# Designing a minibinder for a halobacterial N-acetyltransferase

A phenylalanine sits in a loop of our target, an N-acetyltransferase from Halobacteria, and hydrophobic side chains of an 80-residue minibinder gather around it. What should the binder offer there and across the rest of the site? Every structure and binding effect here is computed by a predictive model, and none is measured.

Target: MGDSQRNDPASAVADIELGARSAISDRATLGYEYAADAGATVLGADATVRAGSIVYADVRAGDGFTTGHNALVREHTEFGDDVLVGTNTVIDGRTTVGSHVSLQTNVYVPRETVIGDDVFVGPGAVLTNDPYPVRQDVDLEGPTIADSASIGANATVLPGVTVGERAFVAAGAVVTDDVPPETLAAGVPAEPRDLPEPLDGSNTIA

Starting binder: GDVDSPELLKAFEREQAAKRVAFEYLFALVERAVEEGGGEISKEELDAIFAEADEFYQEMRAKNLDPEEQRALLEEKLAS

The predicted pose of the binder on its target:
């Protein structure tokens, strides 16, 4: 009695490569063939793909790739190691994500997004890439979220914005302009808040 | 497969709750640093804040705390 699910003639699925100890729900879809000749789906060791999730062809991830339920990862997306794509989170394709990244529940990541390493994106955050929501022929540009940045719950990041290294976007903020490194951006529209005035080189230990 | 088991789901949800609590702690540490002295947060100090939040996350995992216990520990750490 063989398992024939991978090559159903009525529903072609791209090649799938999985590392050791990976666990894929029978109710998930790997290798969704969105186009003729779509490439492989490659997940490393210790992957976990939960029920309802769809991972397209042309997706590559390192070790420890994990989803919640009903996650969607579209084509031409690359992940490093130890990435969580949370429940109901959508990565809409053509996106690069580093290692040790947590995209919490109900996050939207548009096409052309770049996310670095060690990034946390809180629940309900929305990244955007269309500067003209009305019909226009314009290039889409997703945001860049640099290494170790933290995006608060329900924050919105507008197209083309760079959130700098170790920057913080407060919960509920609407980020309309770049956030410098090591800066807390808050409010609607978000204003980068400088950290307190630089010390005169003194270190105060309590 | 076993990936759909209630035990694995409960473990997953517990881990995600811990990440959220650690994230809240991280933001609290940053906000406290901003409020407490106008102290400059050097790269080294900011790295220490990230490490402390990670240690808190790892503590919750090591103790296998449930979400209510995770919240209680957060309150304890913020009070100190």
């Amino acid at each position: 009695m063989g398992d024939s699910q991978r090559n159903d003639p009525a529903s072609a699925v791209a090649d799938i490569e999985l590392g050791a100890r990976s666990a894929i729900s029978d109710r998930a879809t790997l290798g969704y063939e969105y186009a003729a000749d779509a490439g492989a789906t490659v997940l490393g060791a210790d992957a976990t793909v939960r029920a309802g999730s769809i991972v397209y062809a042309d997706v590559r991830a390192g070790d420890g790739f994990t989803t919640g339920h009903n996650a969607l990862v579209r084509e031409h997306t690359e992940f490093g190691d130890d990435v969580l794509v949370g429940t109901n989170t959508v990565i809409d394709g053509r996106t690069t994500v580093g290692s040790h990244v947590s995209l919490q529940t109900n996050v939207y990541v548009p096409r052309e997004t770049v996310i670095g390493d060690d990034v946390f994106v809180g629940p309900g955050a929305v990244l955007t890439n269309d500067p003209y929501p009305v019909r226009q022929d314009v290039d889409l540009e997703g945001p860049t979220i640099a290494d170790s940045a933290s995006i608060g719950a329900n924050a919105t990041v507008l197209p083309g914005v760079t959130v700098g290294e170790r920057a913080f976007v407060a919960a509920g903020a609407v980020v309309t302009d770049d956030v410098p490194p090591e800066t807390l951006a808050a409010g609607v529209p978000a204003e980068p808040r400088d950290l307190p005035e630089p010390l005169d080189g003194s270190n105060t230990i309590a | 497969g076993d990936v759909d088991s209630p035990e694995l789901l409960k473990a997953f949800e517990r881990e995600q709750a811990a990440k959220r609590v650690a994230f809240e702690y991280l933001f609290a540490l940053v906000e406290r640093a901003v409020e407490e002295g106008g102290g400059e947060i050097s790269k080294e100090e900011l790295d220490a804040i990230f490490a402390e939040a990670d240690e808190f996350y790892q503590e919750m995992r090591a103790k296998n705390l449930d979400p209510e216990e995770q919240r209680a520990l957060l309150e304890e750490k913020l009070a100190s």

Each variant edits the running best binder and is compared with it.

## Val30→Met, Gly38→Lys and Gln70→Ala

Val30 in helix 1 rests against that phenylalanine, target Phe168. Loop residue Gly38 and Gln70 in helix 3 have no steady target partner. Is binding preserved, improved or reduced following these edits?

Prediction: Reduced. The variant cannot be placed confidently, so we keep the start. Methionine may crowd Phe168, but the edits are not separated.

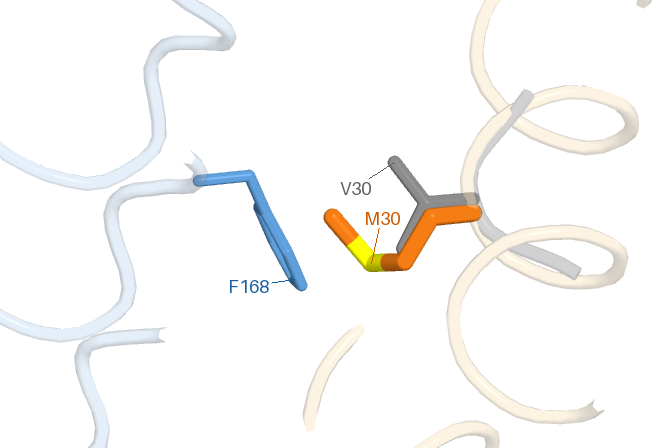
Val30→Met overlaid on the earlier pose, with the old side chain gray, the new one orange and target Phe168 blue. Only one of the repeated predictions is pictured each time, with dashes for its possible hydrogen bonds; the discussion ignores those that don't recur across predictions.

## Asp4→Gln, Gln16→Asn and Phe50→Gln

Asp4, in the opening loop, hydrogen-bonds to target Ser25, as Gln16 in helix 1 does to target Gln104. Phe50 in helix 2 lies against target Arg166 and Phe168. Would ordering this variant give us a better binder?

Prediction: No, a worse one, with no reliable placement. Changing side-chain lengths could break the hydrogen bonds, and losing the ring may also matter.

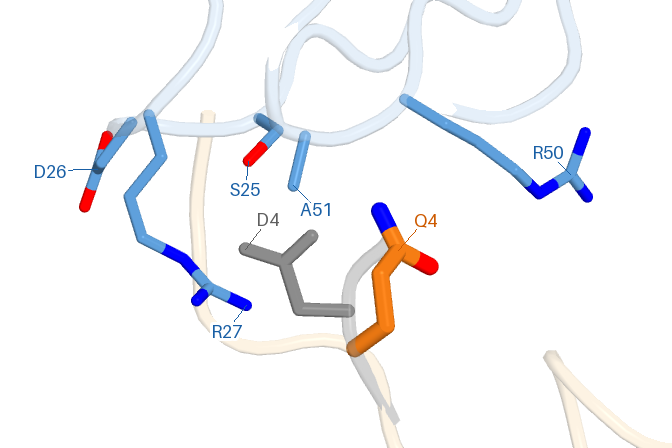
Asp4→Gln overlaid on the earlier pose, near target Ser25 and Arg27.

## Arg20→Met

Arg20 in helix 1 hydrogen-bonds to target Gln104. Can you tell me whether methionine tends to improve or spoil binding?

Prediction: It seems to do neither, so Arg20 stays. Methionine nestles against target Gln104, Phe120 and Pro123, perhaps repaying the lost bond with packing.

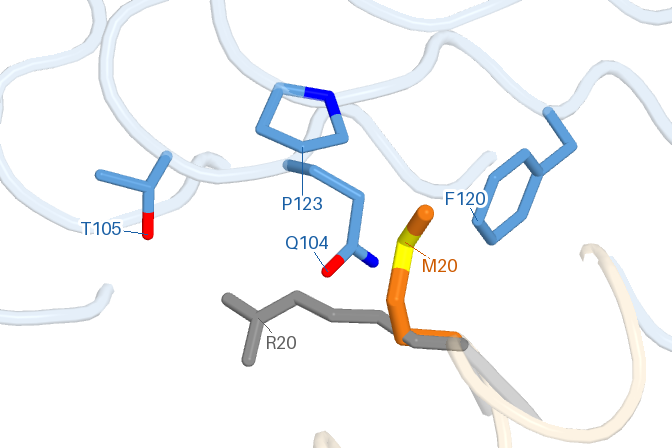
Arg20→Met beside target Gln104, Phe120 and Pro123.

## Phe23→Met

Phe23 in helix 1 contacts target Phe120, Ser150 and Gly152. Does methionine preserve, improve or reduce binding?

Prediction: Binding improves, and Met23 joins the running best. It keeps Phe120 and reaches target Ile205, while binder Ala22, Phe27 and Val34 gain contact with target Ile205, Gly152 and Arg193, respectively. A flexible chain probably lets the helix settle better than a rigid ring does.

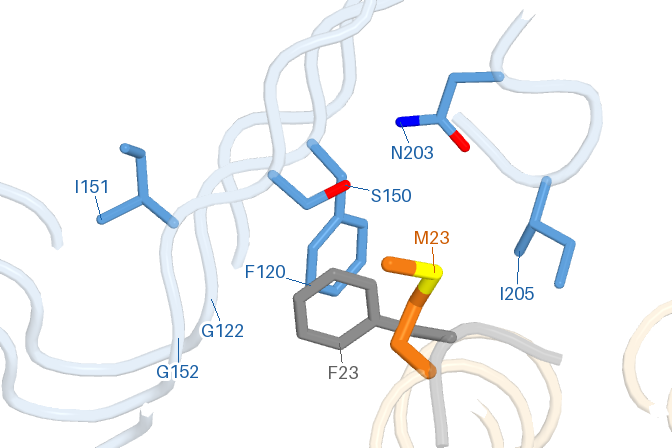
Phe23→Met among target Phe120, Ser150, Gly152 and Ile205.

## Phe12→Glu and Lys19→Ser

In helix 1, Phe12 covers target Arg50, Gly68 and Leu84, while Lys19 only grazes the target around Ser102, Gln104 and Phe120. Would this pair give us a better binder?

Prediction: No, a far worse one, whose position is uncertain. Glutamate might look like a partner for Arg50, but it probably cannot replace the ring's nonpolar surface. Serine's share is unknown.

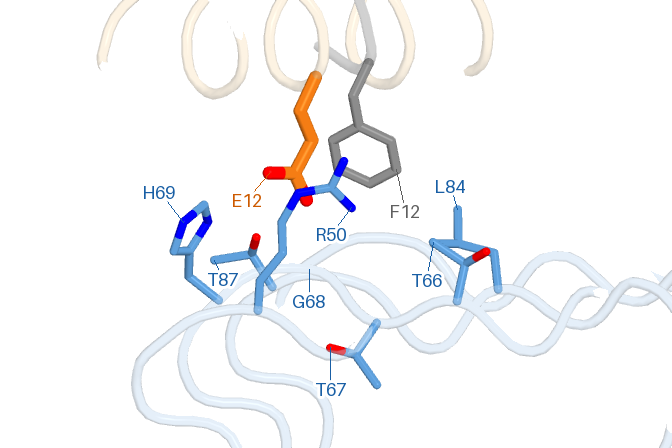
Phe12→Glu near target Arg50, Gly68 and Leu84.

## Phe12→Ile, Lys19→Glu and Ile41→Val

The same helix positions change, along with loop residue Ile41, which touches target Leu195 and Pro196. Would you say this tends to improve or spoil binding?

Prediction: It tends to spoil it badly, leaving no dependable complex. Hydrophobicity alone may not substitute for a flat ring at position 12, though the other edits cloud that reading.

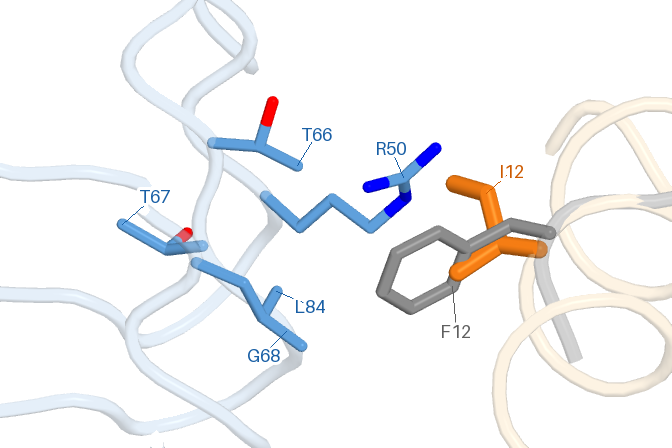
Phe12→Ile overlaid on the earlier pose, near target Arg50 and Leu84.

## Asp4→Trp and Leu26→Phe

Asp4 now both hydrogen-bonds to target Ser25 and forms a salt bridge with target Arg27. Leu26 in helix 1 leans on target Phe168. Is binding preserved, improved or reduced?

Prediction: Greatly reduced, with no trustworthy docking. Tryptophan cannot keep the salt bridge, a plausible cause, and extra bulk at position 26 may contribute.

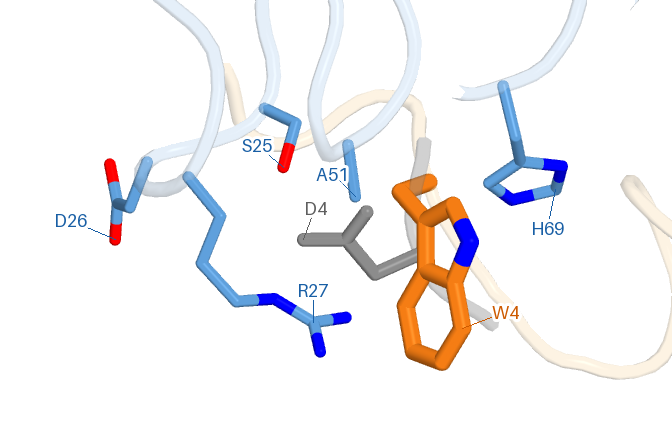
Asp4→Trp overlaid on the earlier pose, near target Ser25 and Arg27.

## Val3→Pro, Lys19→Glu and Phe50→Glu

Loop residue Val3 touches target Ala23 and Ser25. Lys19 still skims the surface near target Ser102, and Phe50 meets target Phe168. Would ordering this variant give us a better binder?

Prediction: Yes, a far better one, and all three edits carry forward. The binder shifts, and Pro3 adds target Ile24. Glu19 hydrogen-bonds to target Ser102 and Gln104 and lies against Phe120, while Glu50 forms a salt bridge with target Arg166. Binder Ala22 and Met23 let go of target Ile205.

The carboxylates seem to suit these hydrogen-bond donors, and proline may stiffen the loop, but no single edit earns the credit. Notice that Glu19 also appeared in a much weaker predicted binder: a combination's result need not describe its parts.

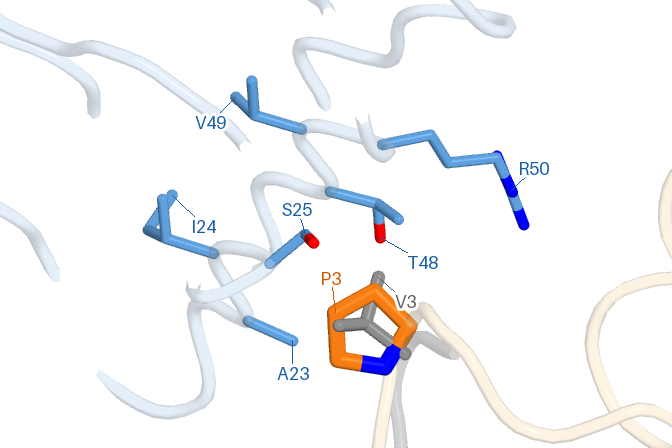
Val3→Pro beside target Ala23, Ile24 and Ser25.

## Leu8→Phe, Leu26→Tyr and Ile41→Leu

Leu8 in helix 1 brushes target Arg50, Leu26 contacts target Phe168, and Ile41 just reaches target Glu182. Do these edits tend to improve or spoil binding?

Prediction: They tend to spoil it severely. Each keeps its partner, but the binder moves, separating its Phe12 from target Thr66 and its Val34 from target Leu184. Larger rings may force the move, although the contacts hardly explain so large a loss.

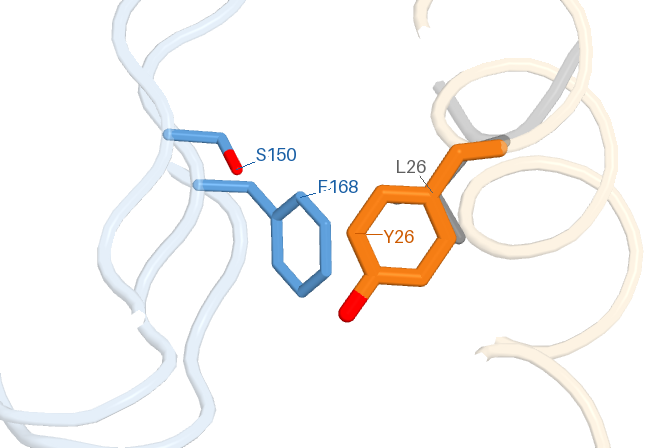
Leu26→Tyr near target Ser150 and Phe168.

## Leu8→Asp and Gly39→Pro

Leu8 has only its glancing contact with target Arg50, and Gly39, in the loop after helix 1, holds nothing steadily. Is binding preserved, improved or reduced?

Prediction: Improved, and both edits enter the running best. Asp8 forms a salt bridge with Arg50. Pro39 rests on target Pro192 and Arg193, and its backbone hydrogen-bonds to that of target Leu184. Charge pairing and a stiffer loop may both help. Binder Phe12 loses target Thr66 here too, so that contact looks dispensable.

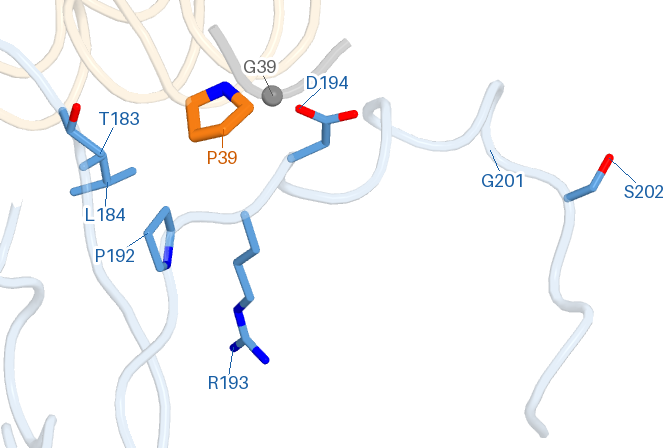
Gly39→Pro beside target Leu184, Pro192 and Arg193.

## Asp4→Trp

Asp4 still holds target Ser25 and Arg27. Would tryptophan, with no accompanying edit, give us a better binder?

Prediction: No, a far worse one. Trp4 finds no lasting partner, and the binder shifts. Pro3 loses target Ile24 and Ser25, and Asp8 loses its bridge to target Arg50. Asp4 apparently anchors this whole end.

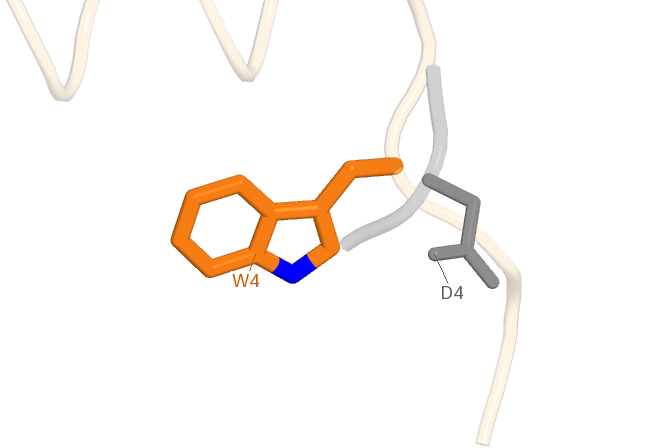
Asp4→Trp, with the earlier binder overlaid on the new pose.

## Pro3→Val, Asp4→Ser and Glu35→Pro

Pro3 lies along target Ala23 to Ser25, next to Asp4 and its partners. Glu35 in helix 1 scarcely reaches target Leu195. Can you say whether these edits tend to improve or spoil binding?

Prediction: They tend to spoil it greatly, and no clear arrangement emerges. Serine lacks the charge for target Arg27, and proline may disrupt the helix; either could be responsible.

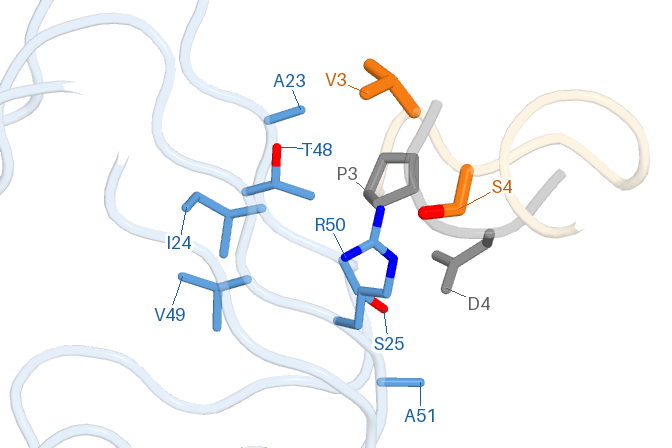
Pro3→Val and Asp4→Ser overlaid on the earlier pose, near target Ala23, Ile24 and Ser25.

## Phe12→Asp and Arg20→Leu

Phe12 covers target Arg50, Gly68 and Leu84. Arg20 hydrogen-bonds to target Gln104 and Thr105 and touches Pro123. Is binding preserved, improved or reduced?

Prediction: Reduced. Asp12 gains a salt bridge with Arg50 but leaves Gly68 and Leu84, and Leu20 keeps only Pro123. Binder Glu19 also loses target Gln104 and Phe120. The bridge and some gains nearby seemingly cannot offset those losses.

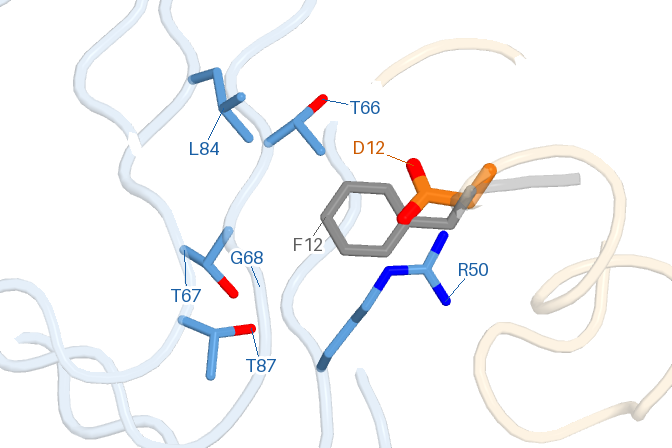
Phe12→Asp near target Arg50, Gly68 and Leu84.

## Leu26→Ala

Leu26 sits against target Phe168. Would trimming it give us a better binder?

Prediction: No, an equivalent one, so Leu26 stays. Alanine makes no stable target contact, suggesting that neighboring binder residues cover Phe168 well enough.

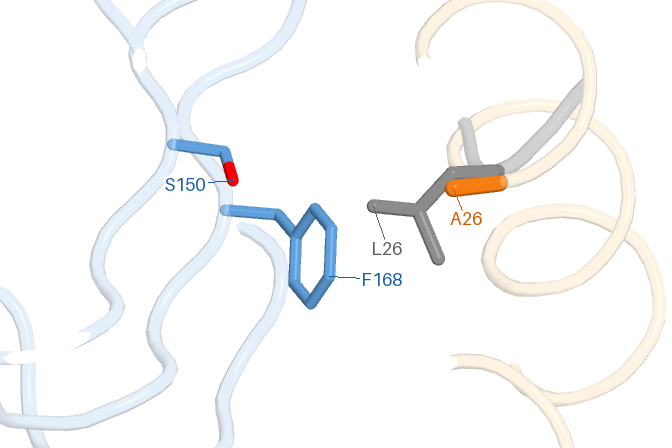
Leu26→Ala with target Ser150 and Phe168.

## Asp4→Ile, Phe27→Leu and Glu50→Trp

Asp4 and Glu50 pair with target Arg27 and Arg166, respectively. Phe27 in helix 1 fits against target Ser150, Gly152, Phe168 and Val169. Would you expect these edits to improve or spoil binding?

Prediction: They tend to spoil it badly, leaving the binder's placement unresolved. Removing both charges and a well-seated ring offers several possible causes.

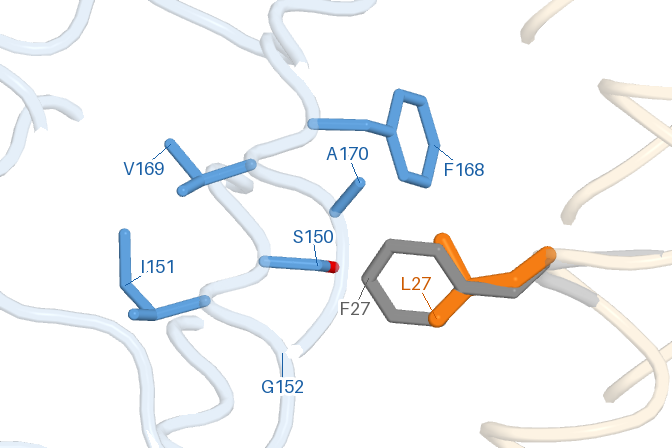
Phe27→Leu overlaid on the earlier pose, near target Ser150, Gly152, Phe168 and Val169.

## The overall best and what the target wants

The best design carries Val3→Pro, Leu8→Asp, Lys19→Glu, Phe23→Met, Gly39→Pro and Phe50→Glu. It is predicted to bind far better than the start, with a confidently modelled interface.

Final binder: GDPDSPEDLKAFEREQAAERVAMEYLFALVERAVEEGGPEISKEELDAIEAEADEFYQEMRAKNLDPEEQRALLEEKLAS

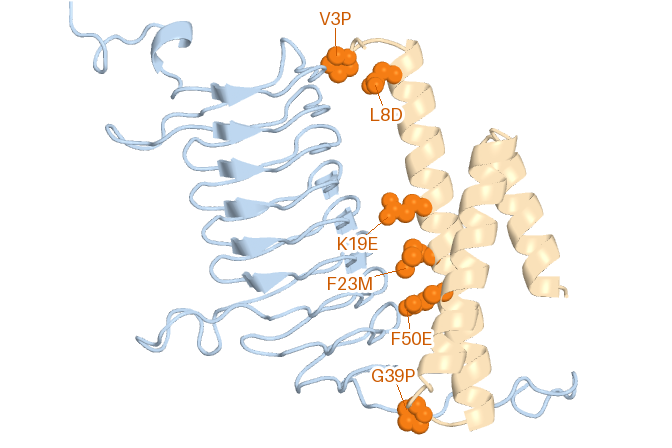
The final complex, with the target pale blue, the binder pale orange and side chains that differ from the start as orange spheres.

The predictions favor acidic binder residues facing the target's arginines: Asp4 at Arg27, Asp8 at Arg50, and Asp47 and Glu50 at Arg166. Of these, only Asp4 is tested alone. The favored combinations also place Glu19 by target Ser102 and Gln104, and prolines at binder loop positions 3 and 39.

For packing, they favor the binder's aromatic Phe12 over target Leu84, flexible Met23 against target Phe120, and hydrophobic Phe27, Val30 and Leu46 around target Phe168. Binder position 20 tolerates methionine, and position 26 tolerates alanine.

They argue most clearly against tryptophan in place of Asp4. With less certainty, because those edits come in groups, they discourage removing the binder's rings at 12 or 27, adding a ring at 26, or putting proline at 35 in helix 1.